Computed design rounds for a nanobody against Pectinatus deoxyadenosine/deoxycytidine kinase

The target is deoxyadenosine/deoxycytidine kinase from Pectinatus, in a sequence that may be only one domain of the enzyme, and the binder is a nanobody; residues are numbered sequentially along each chain shown.

Target sequence: MIITVVGICASGKSTLVKGLRNFGYDAHNIAQEHSCVQKLWQKNQPDLLILLDAQLVSVQKRRRPSWTQERIDIQHERLLNARENCNLYIQTDTLSIDQVLTKAIDYIKNYHIIAAN

Starting nanobody: QVQLVEYGGGSVQAGGYLRLSCVASGSTVSTLDVGWYRQAPGKERELVASIIGKVQTDYADSVKGRFTISRDNAKNTVYLQMNSLKPEDTAVYYCAARKGFYYEYDYWGQGTQVTVSS

Modelled complex:
Amino acid sequence: MIITVVGICASGKSTLVKGLRNFGYDAHNIAQEHSCVQKLWQKNQPDLLILLDAQLVSVQKRRRPSWTQERIDIQHERLLNARENCNLYIQTDTLSIDQVLTKAIDYIKNYHIIAAN
Amino acid sequence: QVQLVEYGGGSVQAGGYLRLSCVASGSTVSTLDVGWYRQAPGKERELVASIIGKVQTDYADSVKGRFTISRDNAKNTVYLQMNSLKPEDTAVYYCAARKGFYYEYDYWGQGTQVTVSS
């Protein structure tokens, strides 16, 4: 099962991918937020697409203190196809790294159960 | 401008069932996150069920296993199937939606009354 993670800068994509790999999942991040190719996320033919998001205040606190909403809006435009097609959308603004990972793992386990049935 | 209209409210006996409909216009429902909220007299409005993106569904603990949210893209409609209804499910039920990456649910229906009697 191939899991692809996309999201805006500072949403925690690399951290989630690392955590999922440590649990034995075949997880990858794709830099959809930097690409004008709307369906870049499809290149590895994922079984699951996870999209991580955050609001400007969180992005500024985490890694990009000088960003404006315009930077977020640009990345959201590039992510719009993924937003419409993702299996799991996570707003990370109020979640710890561990909470995001737990949410993803719980969904993946339930996805196997739903898909098998 | 997204517009939402709820249908299907009414009165039922405890243990009964109802199906609520939320018909969208001004946007295709497949591009919306849709939530069902309810508000009982004297209580705050609470999220009951939501459908996010393509397939993600979430439920309040009080309705898990009894309520099911679903979407019919051909009819541009989101449903709430409510089974095993209890008197505490009595409330006004609202359909709400958001588009794209907006955080808040900005589009709301007028609400439909659900009354469950003992």

Every structure and every binding outcome described here comes from computer modelling, not from an experiment, and should be read as a prediction.

The first round makes two replacements in the nanobody, V55L in CDR2 and R98L in CDR3. Together they are strongly disfavored by the calculation, and the starting design stands. V55 makes only slight contact with the target's N87 and Y107, while R98 sits near the target's R83, so two positive charges lie close together. Removing one of them might have been expected to help, yet the model no longer places the pair reliably on the site. The contacts don't explain this, and the two replacements can't be told apart.

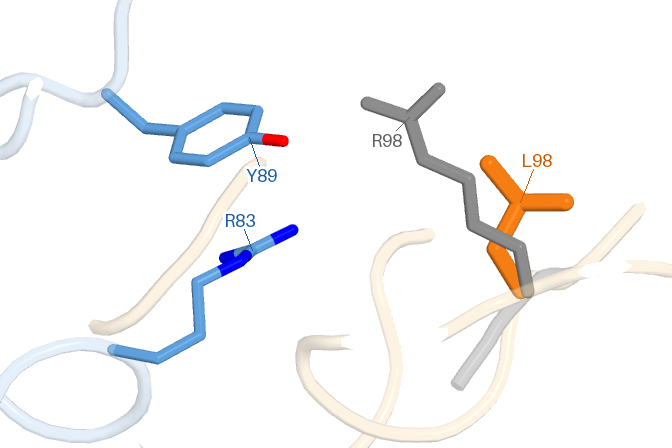
R98L, with the old side chain in gray, the new one in orange and the target's R83 and Y89 in blue, the variant being laid onto the earlier design's pose. Dashes in these pictures mark polar contacts in a single prediction; the discussion ignores those that don't recur across predictions.

The second round pairs D33Q in CDR1 with Y103W in CDR3. The combination is computed to be highly unfavorable and is not kept. Binder D33 forms a salt bridge with the target's R83, and binder Y103 packs against the target's Q55 and Q91. With both changed, the predicted placement becomes unreliable. Glutamine is polar but uncharged, so the loss of the salt bridge is a likely part of the cost, though the larger tryptophan may contribute as well.

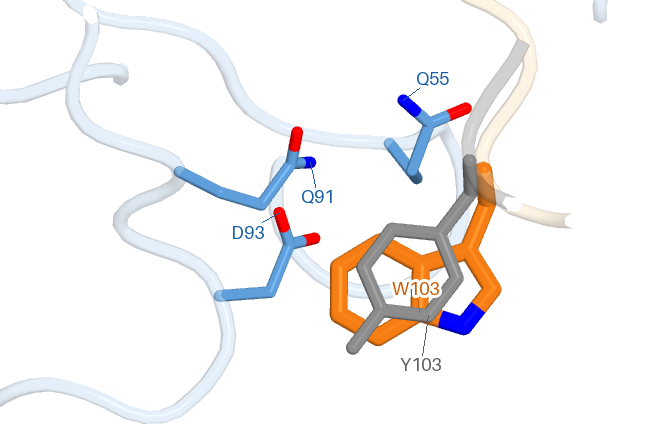
Y103W, shown with the target's Q55, Q91 and D93.

Y103M is tried next, by itself. The calculation sees essentially no difference, and the starting design remains the best design so far. The methionine packs on the same two target residues as the tyrosine did, Q55 and Q91. A flexible side chain of fair size seems to cover these glutamines about as well as an aromatic ring, which suggests that the ring is not essential here.

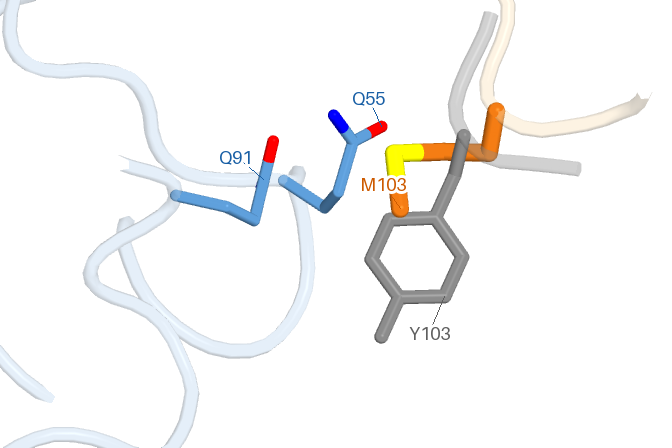
Y103M, shown with the target's Q55 and Q91.

Two neighbors in CDR3 change in the fourth round, G100S and F101Y. The pair is expected to reduce affinity greatly, and it is dropped. G100 has no side chain to offer, but its backbone hydrogen-bonds to the target's R83. F101 has the broadest contact in the binder, packing on the target's L51, D53, H76, L79, R83 and Y89. The model finds no dependable placement for the double variant. One possible reason is that tyrosine brings a polar hydroxyl into a partly greasy pocket, but the serine could be at fault too.

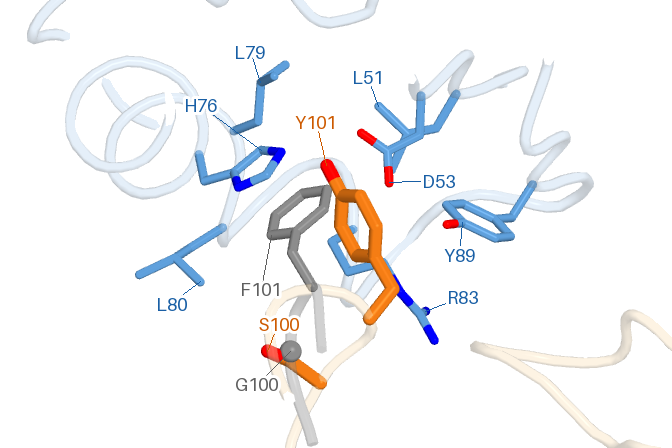
F101Y and G100S, shown with the target's L51, D53, H76, L79, L80, R83 and Y89.

The fifth round leaves G100 alone and makes the single replacement F101L. It is strongly disfavored by the calculation, so F101 stays. Here the effect belongs to one position: leucine is still hydrophobic, yet the predicted binding mode is lost. The likely reason is that leucine is smaller and has no aromatic ring, and so fills less of the space that the phenylalanine occupies among the target's L51, H76, L79 and Y89.

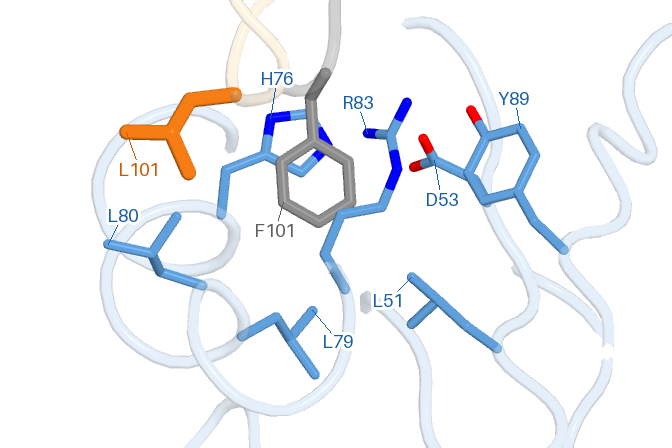
F101L, shown with the target's L51, D53, H76, L79, L80, R83 and Y89.

Next come K54Y in CDR2 and G100E in CDR3. This pair is computed to be very unfavorable, and the starting design is retained. K54 only grazes the target's N85 and C86, and G100 still has its backbone hydrogen bond to R83. A glutamate near R83 might look attractive on charge alone, but the target's acidic E84 is close by and could repel it. K54Y also removes a positive charge from that neighborhood. The variant has no trustworthy pose, so neither replacement can be singled out.

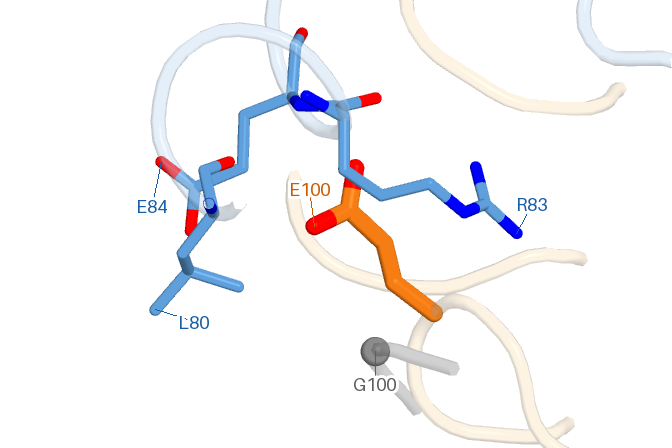
G100E, shown with the target's L80, R83 and E84, the variant being laid onto the earlier design's pose.

In the seventh round, G100F is combined with F101Y. The pair is expected to reduce affinity, clearly but less drastically than the pairs before it, and it is set aside. It puts an aromatic side chain at position 100 and again adds a hydroxyl at position 101. Once more the model is unsure where the binder sits. The polar group at 101 is a plausible cause, as it was with G100S, but F101Y has not been tested without a partner.

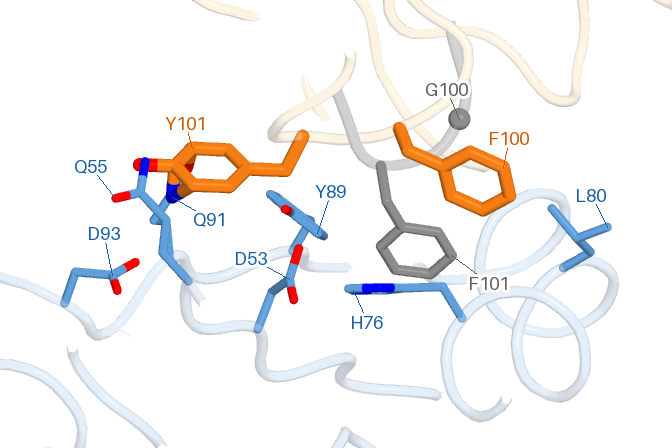
F101Y and G100F, shown with the target's D53, Q55, H76, L80, Y89, Q91 and D93.

The eighth round joins G100N to Y103F, both in CDR3. The calculation strongly disfavors them, and neither is carried forward. Phenylalanine keeps the ring of Y103 and loses only its hydroxyl, while asparagine puts a small polar side chain where there was none. Since Y103M was tolerated without any hydroxyl, G100N looks the likelier source of trouble. That remains an inference, because the pose is again unreliable and the pair was not separated.

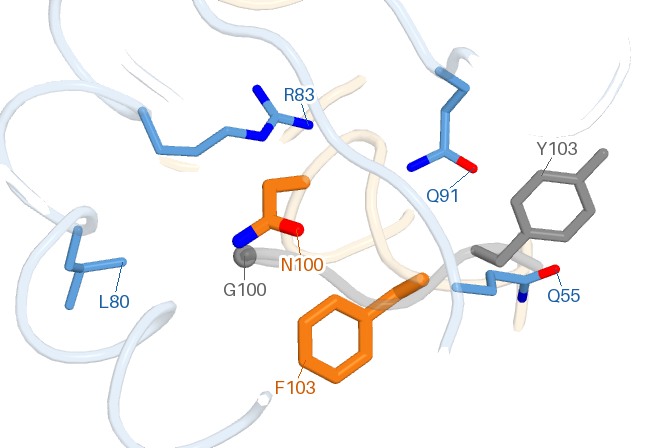
Y103F and G100N, shown with the target's Q55, L80, R83 and Q91, the variant being laid onto the earlier design's pose.

Round nine changes V55F in CDR2 and Y102S in CDR3. The pair is computed to be favorable, and this variant becomes the best design so far. V55 had made little contact, whereas F55 packs on the target's N87. Y102 had no lasting contact, and S102 only brushes the target's Q91. In addition, the binder's unchanged K54 now hydrogen-bonds to the target's N85. The larger side chain at 55 probably accounts for some of the gain by covering more surface, but the share due to Y102S is unknown.

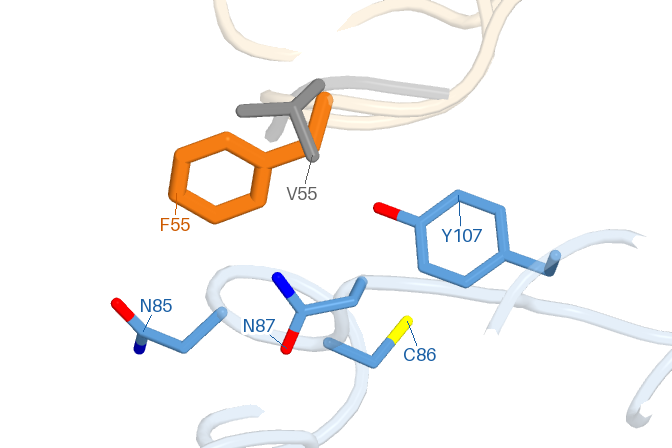
V55F, shown with the target's N85, C86, N87 and Y107.

Working from that design, the tenth round makes one replacement, G100Y. It is expected to enhance affinity, and it is kept. The backbone hydrogen bond from position 100 to R83 disappears, and in its place the tyrosine side chain packs on the target's L80, R83 and E84. Around it, K54 now packs on E84 and pairs with it backbone to backbone, while F55 moves from N87 to N85. A large aromatic side chain that can also tolerate polar surroundings seems to suit this mixed patch of leucine and charged residues.

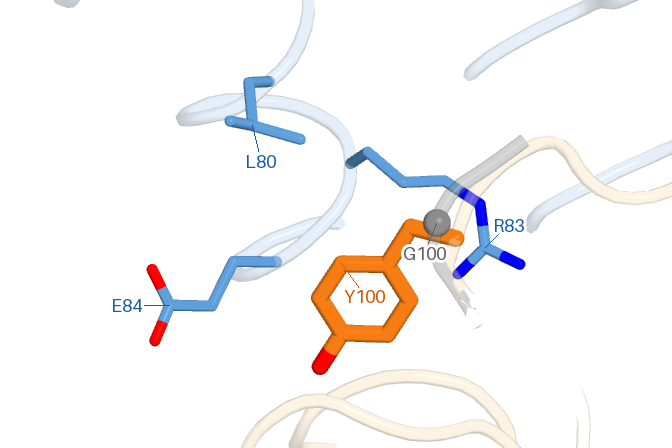
G100Y, shown with the target's L80, R83 and E84.

T28S, in CDR1, is the next replacement. The calculation rates it as neutral, and T28 is retained. Neither the threonine nor the serine has a steady contact with the target. Y103 stops packing on the target's D93 in this model, with no real change in the prediction. The two side chains are both small and carry a hydroxyl, so little difference would be expected away from the interface.

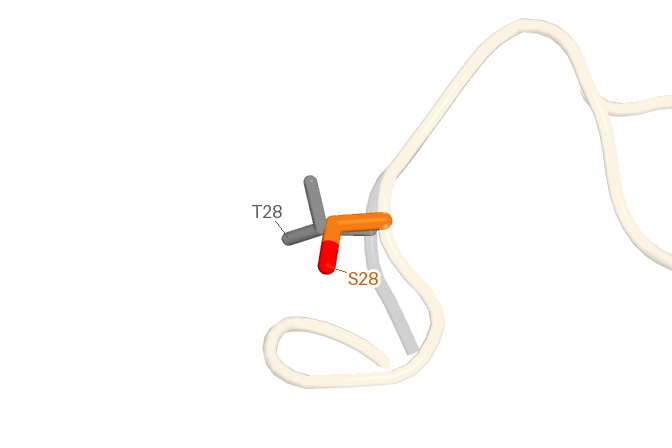
T28S, with no target residue close enough to be drawn.

Round twelve combines D33G in CDR1 with F101P in CDR3. The pair is strongly disfavored by the calculation and goes no further. D33G deletes the acid that bridges to the target's R83. F101P removes the ring that packs on the target's L51, D53, H76, L79, R83 and Y89, and by now on L80 too. No dependable pose is left. Either loss could be costly, and F101L has already shown how sensitive position 101 is by itself.

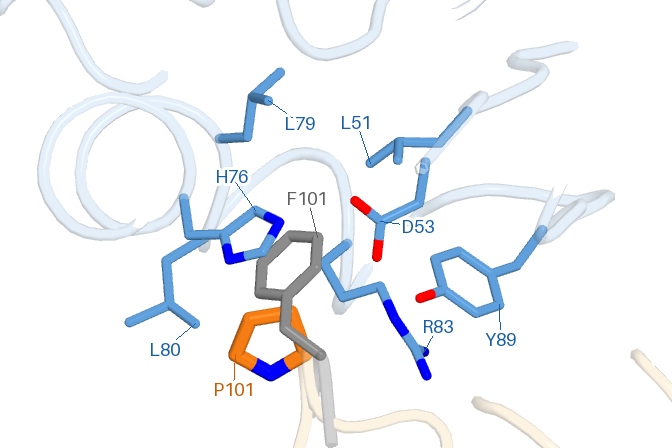
F101P, shown with the target's L51, D53, H76, L79, L80, R83 and Y89, the variant being laid onto the earlier design's pose.

Two CDR2 replacements follow, K54R and T57K. Together they are computed to be favorable, and they give a new best design so far. R54 keeps every contact of K54: the backbone pairing with the target's E84, the packing on E84 and the hydrogen bond to N85. Neither T57 nor K57 reaches the target steadily. The listed contacts therefore don't explain the gain. Position 54 keeps its positive charge beside an acidic residue and K57 adds another to the binder, which may help at longer range.

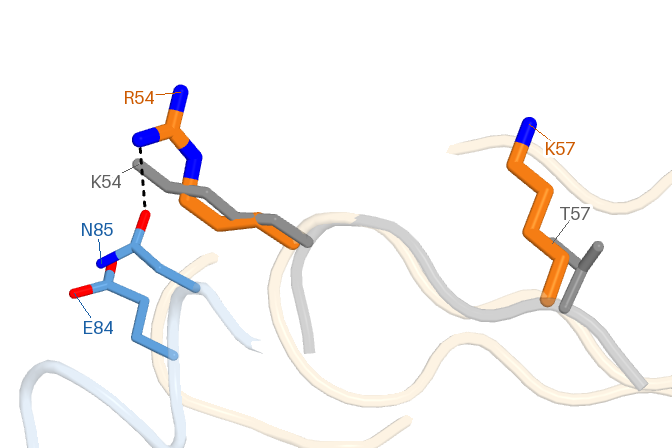
K54R and T57K, shown with the target's E84 and N85.

T28S is now tried again, on this improved background. The outcome is once more about even, and T28 stays. Position 28 still has no lasting contact with the target in either form, and this time no other contact shifts. The repeat suggests that the neutrality does not depend on the changes made in CDR2.

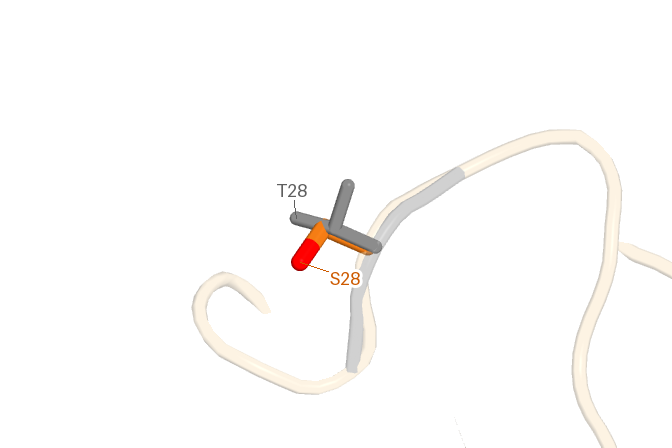
T28S on the later background, with no target residue close enough to be drawn.

The fifteenth round pairs Y100G with F101Y. The calculation finds the pair highly unfavorable, and Y100 and F101 both remain. This time the variant does have a pose to examine. G100 regains the backbone hydrogen bond to R83 but gives up the tyrosine's packing on R83 and E84. Y101 still packs on L51, D53, H76, R83 and Y89, and its side chain hydrogen-bonds to the backbone of L79, but its packing on L79 and L80 is gone. R54 also loses its backbone pairing with E84. New contacts from F55 and Y103 evidently don't compensate. Lost hydrophobic packing is a reasonable explanation, shared between the two positions in unknown proportion.

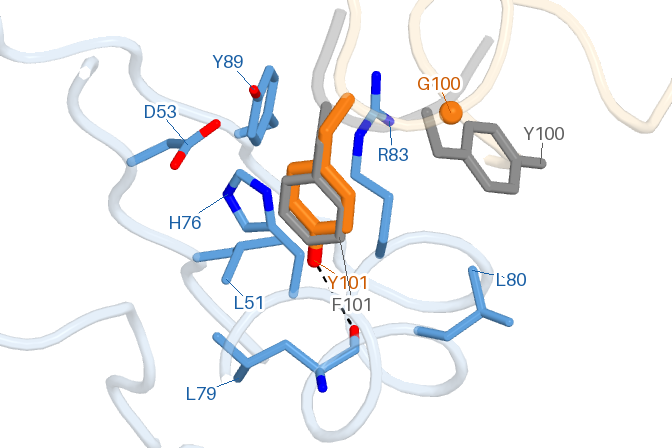
F101Y and Y100G, shown with the target's L51, D53, H76, L79, L80, R83 and Y89.

T31S, also in CDR1, is tested alone. It makes almost no predicted difference, and T31 is kept. Neither side chain touches the target steadily, and the exchange removes only a methyl group, so a flat result is unsurprising.

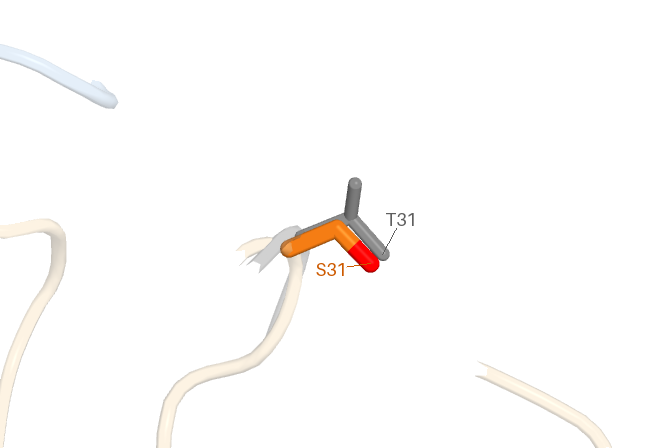
T31S, with no target residue close enough to be drawn.

The best design overall is therefore the one that carries V55F, Y102S, G100Y, K54R and T57K, and it is predicted to bind far better than the starting nanobody.

Final nanobody: QVQLVEYGGGSVQAGGYLRLSCVASGSTVSTLDVGWYRQAPGKERELVASIIGRFQKDYADSVKGRFTISRDNAKNTVYLQMNSLKPEDTAVYYCAARKYFSYEYDYWGQGTQVTVSS

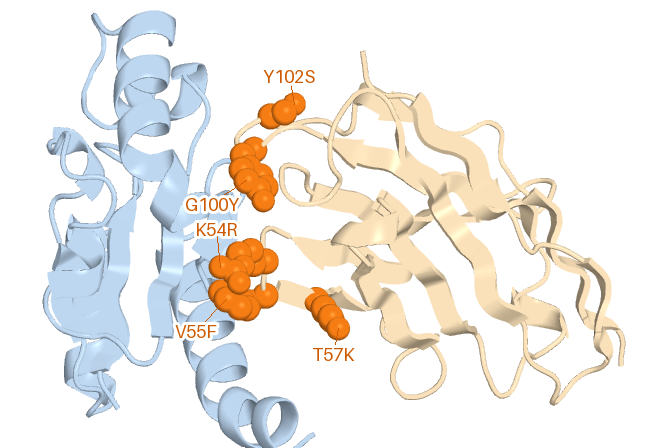
The whole final complex, with the target in pale blue, the binder in pale orange and the side chains that differ from the start as orange spheres.

Taken together, the predictions favor a binder that places a phenylalanine at 101, among the target's L51, H76, L79, L80 and Y89. Leucine fails there by itself, and proline and tyrosine appear only in losing pairs, so a full-sized ring without a polar group looks safest. At 100, a tyrosine over L80, R83 and E84 is favored over glycine; serine, asparagine, glutamate and phenylalanine all did poorly, but always with a partner. An acid at 33 is worth keeping to pair with R83, although its two replacements were never tested alone.

In CDR2, the predictions favor a positive side chain at 54, near E84 and N85, and a large aromatic one at 55, near N85 and N87, with the caution that both gains came in pairs. Position 103 needs enough bulk to cover Q55 and Q91, and tyrosine and methionine serve equally. R98 is best left alone, despite its closeness to R83, until its removal is tried separately. Positions 28 and 31 accept serine without consequence, so effort is better spent where the binder meets the target.